# Interface mutations in a nanobody designed against a GspE N-terminal domain protein

The target was a Methylobacterium protein containing a type II secretion system GspE N-terminal domain. The site addressed by the binder, a 123-residue nanobody, was almost entirely helical.

Target sequence: MATDRTINVLLRQGLLSQGDVDAVSDAIIATPSSRLVPVGAAHTLNLTRFLRTHAFVGKTLRDPDASLTLKKAALNKVILMAQLEVR

Starting nanobody sequence: EVQLVESGGGLVQPGGSLRLSCAASGFTFSSTDLIGWVRRAPGKGEELVAYIIPSFDYTWYADSVKGRFTISADISKNTAYLQMNSLRVEDTAVYYCARDASDEDSGEFTLYWGQGTLVTVSS

Computed backbone of the complex, before any changes:
């Protein structure tokens, strides 16, 4: 199922932690041009696909007037739905 | 009028506890809302302290408060809470309730704020 490897599902299964979510969120904010972002030990986020799926998040991340709190809030709400790839 | 109303701030000694409340007025919290707390200390920028997304059963805490603070929401009471234990002087700040009012259909992203409640931790 497409939803069986989302960050939210892996958190509920105990396979990811808040630390993993924070690491991926920080990586996205710091280097939004990265193509692949590791998530935990076994997964990868395709950042290009994620930002295409959530265009409003990409717009917010590129906005120089948006605060770090706004960027984090915009990202954190949708990142839980992010579909991961197994490595 | 749509408002977030914070309460529960005050003066407390180090090691003490406080519980902050955030009540929605003029609207009802949804289980899909992101509800959280942001604080501003004198001479510092804003810091995202904690948030909850009830539909995902997901809570988030800043490293500076993890293990000491607990966020919760009671949708039936239209209220979110921040339990703050083992308070430290560096927790002194104005604490603002925040709600993400995003509308995926319109593509809008809006973060609403309350007026803030002062927490002072001092001996």
């Amino acid at each position: 199922m497409a939803t069986d490897r989302t960050i939210n599902v892996l958190l509920r299964q105990g396979l990811l932690s808040q630390g993993d979510v924070d690491a991926v969120s920080d990586a996205i904010i710091a280097t939004p041009s990265s193509r692949l972002v590791p998530v935990g030990a076994a997964h990868t986020l395709n950042l290009t696909r994620f930002l295409r799926t959530h265009a409003f998040v990409g717009k917010t991340l590129r906005d120089p007037d948006a605060s770090l709190t706004l960027k984090k809030a915009a990202l954190n709400k949708v990142i839980l739905m992010a579909q991961l790839e197994v490595r | 009028e749509v408002q977030l109303v914070e309460s529960g701030g005050g003066l407390v000694q180090p090691g003490g506890s406080l519980r902050l409340s955030c009540a929605a007025s003029g609207f009802t919290f949804s289980s899909t809302d992101l509800i959280g707390w942001v604080r501003r200390a004198p001479g510092k920028g804003e810091e995202l302290v904690a948030y909850i997304i009830p539909s995902f059963d997901y809570t988030w805490y800043a490293d500076s408060v993890k293990g000491r603070f607990t966020i919760s929401a009671d949708i039936s009471k239209n209220t979110a809470y921040l339990q703050m234990n083992s308070l430290r002087v560096e927790d002194t700040a104005v604490y603002y309730c925040a709600r993400d009012a995003s509308d995926e259909d319109s593509g809008e992203f809006t973060l609403y704020w309350g007026q803030g409640t002062l927490v002072t931790v001092s001996s």

The site comprised target residues from N8 to D22, the pair F56 and V57, and residues from T69 to M81, with S67 in a loop. Both chains were numbered sequentially, without an antibody numbering scheme. All structures and outcomes were computational predictions, untested by experiment. Each mutant was compared with the best design so far, the parent sequence, which changed only where stated.

## 1. D100I/E108K

Introducing D100I/E108K into CDR3 raised the predicted affinity, and this mutant became the parent sequence. Binder D100 had formed a salt bridge with target K77, whereas I100 packed against target A74. Binder position 108, previously without a stable contact, now grazed target F56, and binder T32 gained a backbone hydrogen bond to target K77. Nonpolar packing may have outweighed the lost charge pair, although neither mutation was tested alone.

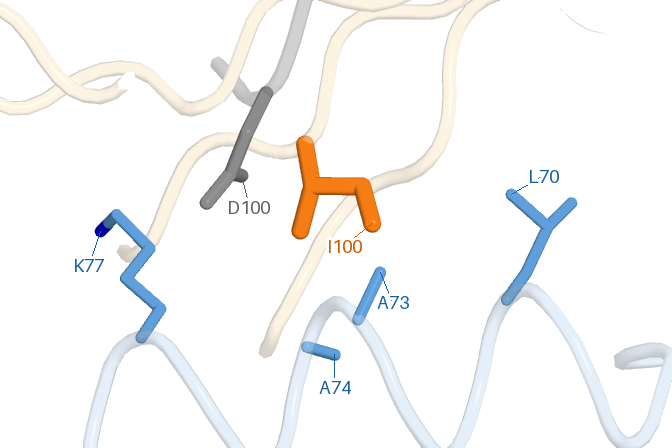
D100I beside target L70, A73, A74 and K77, with the old side chain gray, the new one orange and target residues blue. Throughout, dashed lines are the polar contacts of just the one model drawn; the discussion ignores those that don't recur across predictions.

## 2. L34P/Y51L

The modelled interaction between the target and the L34P/Y51L mutant suffered greatly, and no reliable complex emerged. In CDR1, L34 had rested against target A73 and K77, while Y51 in CDR2 had contacted target A73 and hydrogen-bonded to N76. Proline may have distorted the backbone, and leucine lacked tyrosine's ring and hydroxyl; either change could have been responsible.

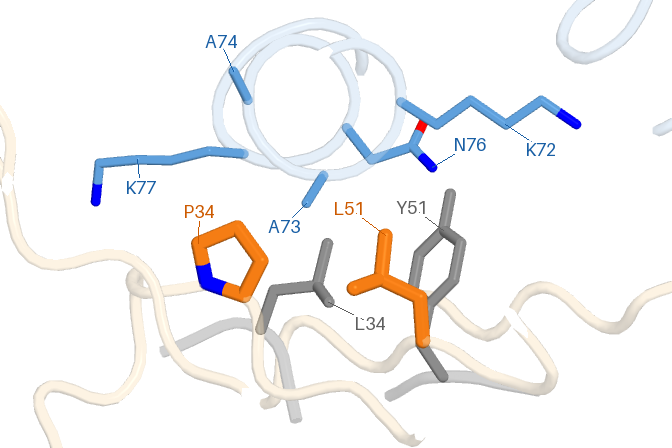
L34P/Y51L with target K72, A73, A74, N76 and K77.

## 3. I53T

What I53T did was sharply reduce predicted binding, leaving the nanobody's placement uncertain. In CDR2, I53 had packed against target K77. Threonine kept the branched shape but was smaller and more polar, which suggested that the lysine's long hydrocarbon stem needed a nonpolar partner.

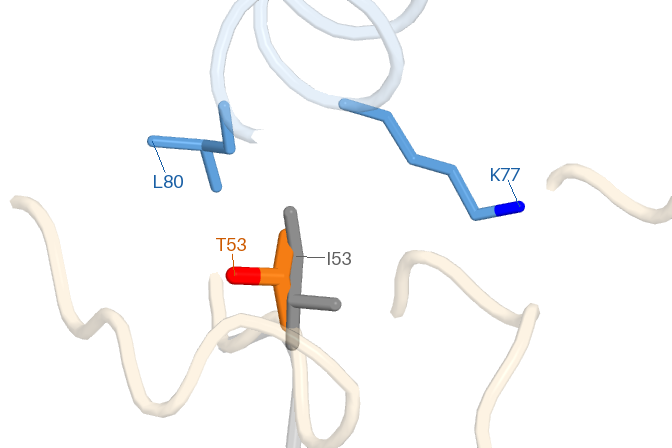
I53T superimposed on the parent pose, with target K77 and L80.

## 4. Y51G/Y58N

Against the parent sequence, Y51G/Y58N was predicted to give a far poorer binder, with no dependable pose. Glycine removed the side chain that had met target A73 and N76, while asparagine replaced a second CDR2 ring, which had lain against target L11 and L80. A short amide was probably a poor match for those leucines, though its effect was not isolated.

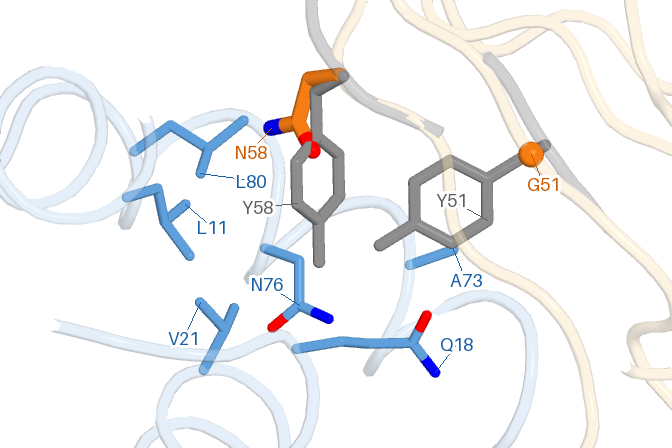
Y51G/Y58N superimposed on the parent pose, with target L11, Q18, V21, A73, N76 and L80.

## 5. F56A/Y58F

Applied to this binder, F56A/Y58F was predicted to be detrimental to binding. Binder F56, in CDR2, had covered target N8, L80 and M81 and made a backbone hydrogen bond to R12; alanine retained only the L80 contact. Binder F58 still met target L11 and L80 and added V21. Losing the ring at position 56 therefore seemed the likelier cause.

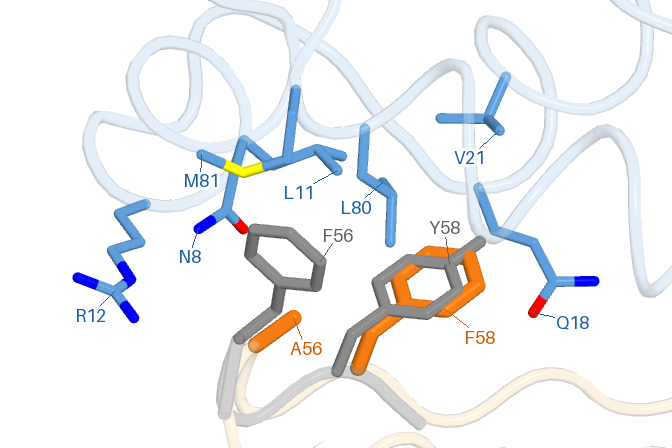
F56A/Y58F with target N8, L11, R12, V21, L80 and M81.

## 6. L111F

Introducing L111F into CDR3 greatly raised the predicted affinity, and the mutation was carried forward. Leucine had reached only target L70, whereas phenylalanine also met A66, S67 and A74. Nearby, binder I100 gained packing on target L70, and the framework contacts around target T69 shifted. The larger ring apparently covered this mostly nonpolar patch more completely.

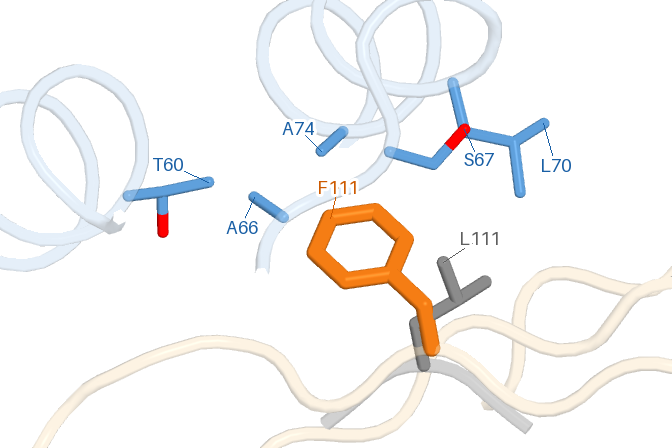
L111F with target T60, A66, S67, L70 and A74.

## 7. F56Q/K108D

The predicted interaction between the target and the F56Q/K108D mutant suffered. Binder Q56 hydrogen-bonded to target N8 and R12 and kept the packing on N8 and L80, but no longer reached M81. In the current parent sequence, binder K108 had packed on target K59 and D63 and formed a salt bridge with the latter; aspartate merely brushed target F56. Both reduced nonpolar contact and charge reversal may have contributed.

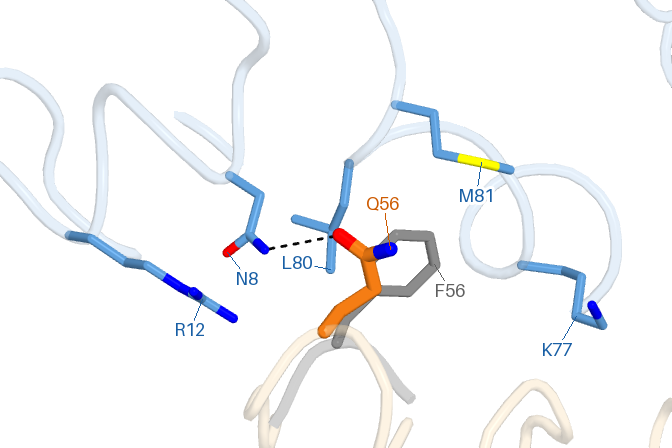
F56Q with target N8, R12, K77, L80 and M81.

## 8. I53H/Y58W

The effect of I53H/Y58W was to reduce predicted binding severely, with no credible arrangement of the two chains. Histidine replaced the aliphatic CDR2 contact on target K77 with a polar ring, and tryptophan enlarged the side chain that had faced target L11 and L80. Either could have spoiled the fit.

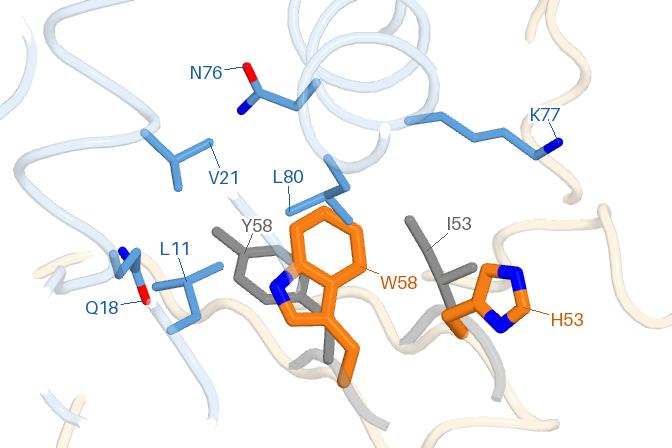
I53H/Y58W superimposed on the parent pose, with target L11, Q18, V21, N76, K77 and L80.

## 9. Y51S

Against the parent sequence, Y51S was predicted to leave a much poorer binder. Tyrosine had packed on target A73 and hydrogen-bonded to N76, but serine scarcely reached N76. Elsewhere, binder L34 moved from target A73 to N76, and binder W60 lost its packing on target Q18. A hydroxyl on a short side chain apparently could not replace the ring's reach and bulk.

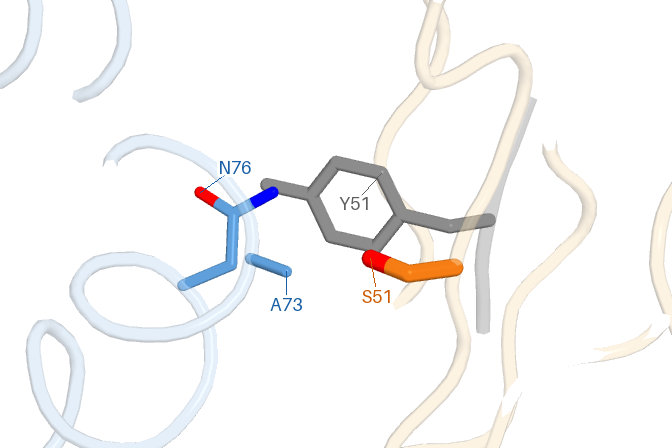
Y51S with target A73 and N76.

## 10. Y58W

Applied alone, Y58W was predicted to be highly detrimental to binding, and the nanobody could not be placed reliably. The mutation thus needed no help from I53H to disrupt the model. The space beside target L11 and L80, which had accepted tyrosine and phenylalanine, was perhaps too restricted for a double ring.

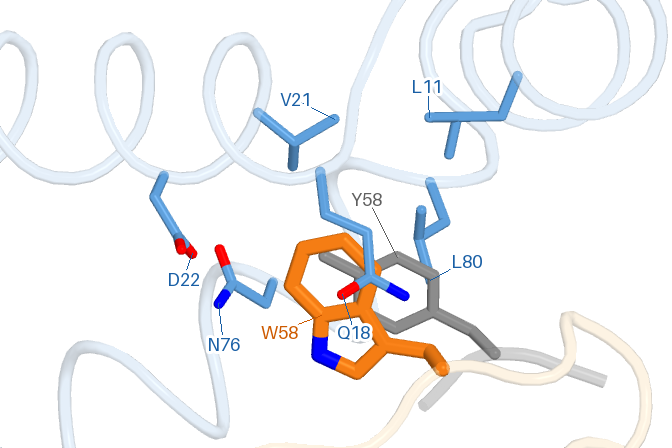
Y58W with target L11, Q18, V21, D22, N76 and L80.

## 11. Y51A

Introducing Y51A into the binder greatly lowered its predicted affinity and left no well-defined complex. A methyl group presumably could not span target A73 and N76 as tyrosine had. Together with Y51S, this suggested that small side chains were inadequate here, whether polar or not.

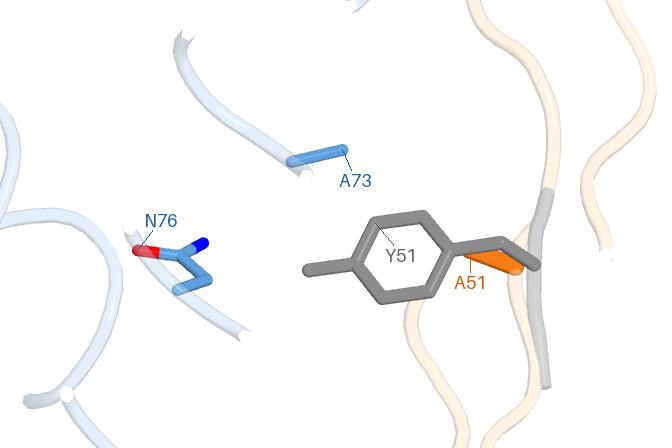
Y51A superimposed on the parent pose, with target A73 and N76.

## 12. F109Y/F111W

The computed interaction between the target and the F109Y/F111W mutant weakened. In CDR3, Y109 kept phenylalanine's contacts with target F56, A74 and V78 but lost T60 and K77. Binder W111 retained target L70 and gained A73 while giving up A66, S67 and A74. The added hydroxyl, the larger ring or both may have prevented close packing.

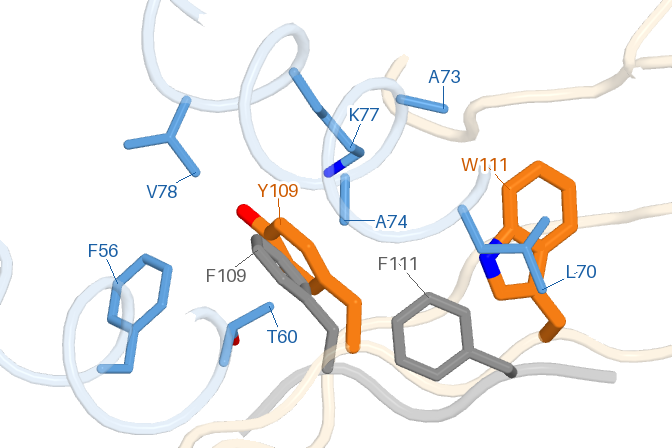
F109Y/F111W with target F56, T60, L70, A73, A74, K77 and V78.

## 13. F56I/Y58L

What F56I/Y58L did was cut predicted binding drastically, with no trustworthy pose remaining. The two CDR2 rings had together covered target N8, L11, L80 and M81. Because both replacements were hydrophobic, this surface seemed to require the size or flat shape of a ring at one or both positions.

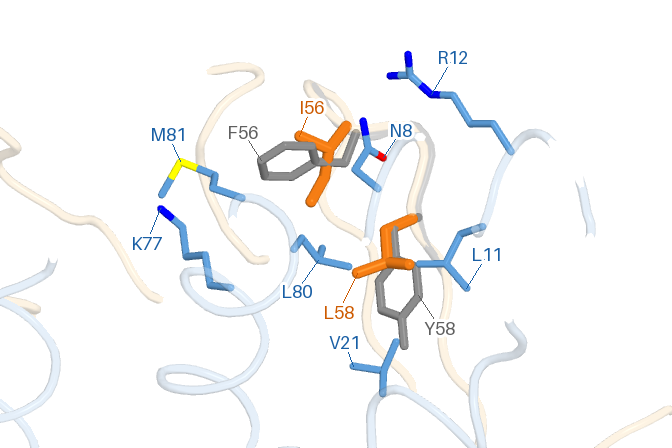
F56I/Y58L superimposed on the parent pose, with target N8, L11, R12, V21, K77, L80 and M81.

## 14. Y51A/I100F

Relative to the parent sequence, Y51A/I100F was predicted to yield a far weaker binder, whose position on the target was unresolved. Binder I100 had fitted against target L70, A73 and A74, where phenylalanine might have been crowded. However, Y51A alone had already caused a large loss, so little could be concluded about I100F.

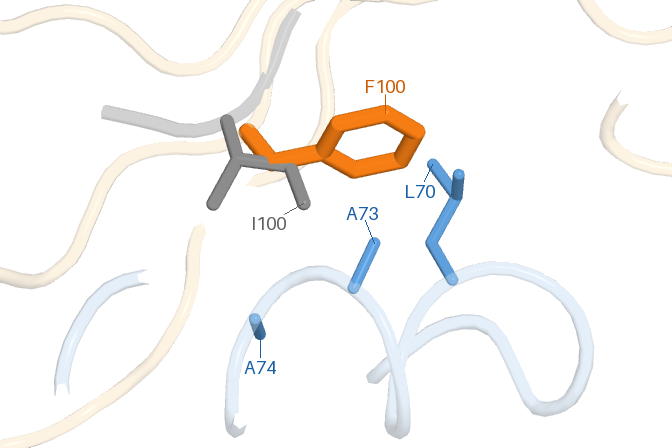
I100F superimposed on the parent pose, with target L70, A73 and A74.

## 15. D33E/D103F

Applied to this binder, D33E/D103F was predicted to be very harmful to binding. In CDR1, position 33 only grazed target K77 before and after, while position 103 in CDR3 lost a marginal contact with target F56. Among the shifts elsewhere, binder V38 and E46 lost contacts with target T69, and binder Y51 lost target A73. The contacts did not readily explain so large a decline.

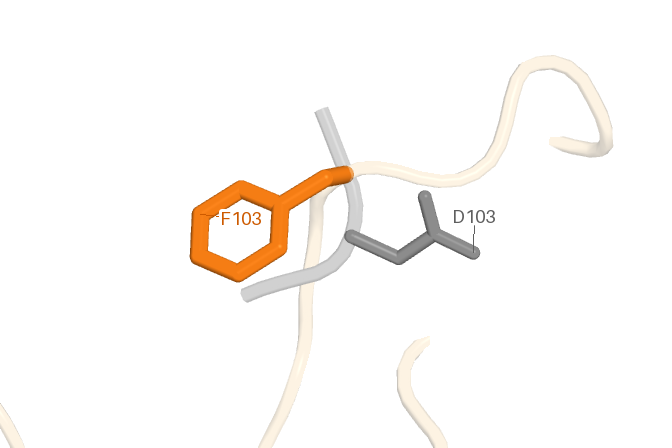
D103F, with no target residue near enough to be drawn.

## 16. L34F/F109M

Introducing L34F/F109M into the binder raised its predicted affinity, and both mutations were kept. Binder F34 retained target A73 and K77 and added N76. Binder M109 kept target F56, A74 and K77, exchanging T60 and V78 for V57. Meanwhile, binder Y51 packed on target N76, giving up both its hydrogen bond there and its A73 contact. The broader ring, the flexible methionine or both may have improved the fit.

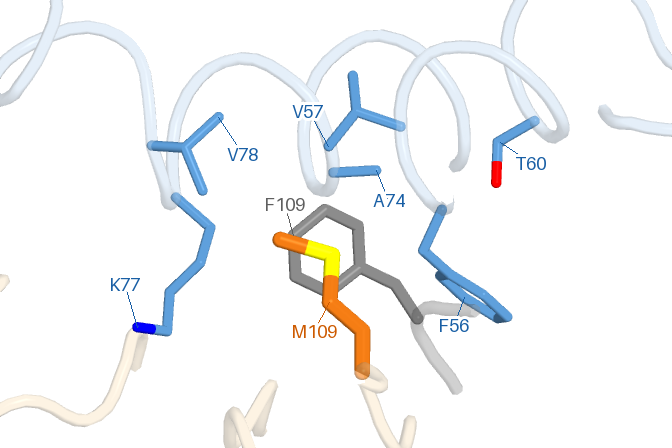
F109M with target F56, V57, T60, A74, K77 and V78.

## Preferences of the target

The best design overall carried L34F/D100I/E108K/F109M/L111F. It was predicted to bind far better than the starting nanobody, with a confidently modelled interface.

Final sequence: EVQLVESGGGLVQPGGSLRLSCAASGFTFSSTDFIGWVRRAPGKGEELVAYIIPSFDYTWYADSVKGRFTISADISKNTAYLQMNSLRVEDTAVYYCARIASDEDSGKMTFYWGQGTLVTVSS

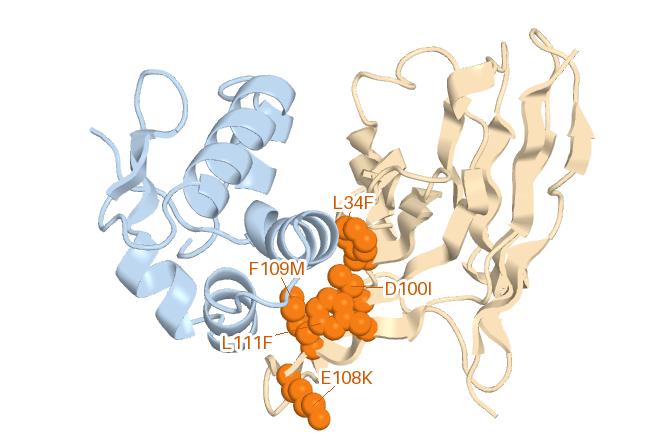
The final complex, with the target pale blue, the binder pale orange and side chains differing from the start as orange spheres.

The predictions favored broad aromatic and aliphatic coverage of the target's helices. In CDR2, this meant tyrosine at 51 against target N76, isoleucine at 53 against target K77, and single aromatic rings at 56 and 58 over target N8, L11, L80 and M81. The bulk of binder Y51 probably mattered more than its hydrogen bond, which the best design lacked. Binder T32, E46, T59 and W60 supplied hydrogen bonds to target K77, S67, Q18 and D22, respectively.

In CDR3, the clearest preference was for phenylalanine at 111, against target L70 and A74. Binder I100 with K108, and F34 with M109, were favored as pairs, without evidence to divide the credit. The predictions argued directly against small residues at binder position 51, threonine at 53 and tryptophan at 58. Less certainly, since the evidence came from double mutants, they disfavored proline at 34, nonaromatic residues at 56, aspartate at 108, enlarged rings at 109 and 111, and D33E/D103F.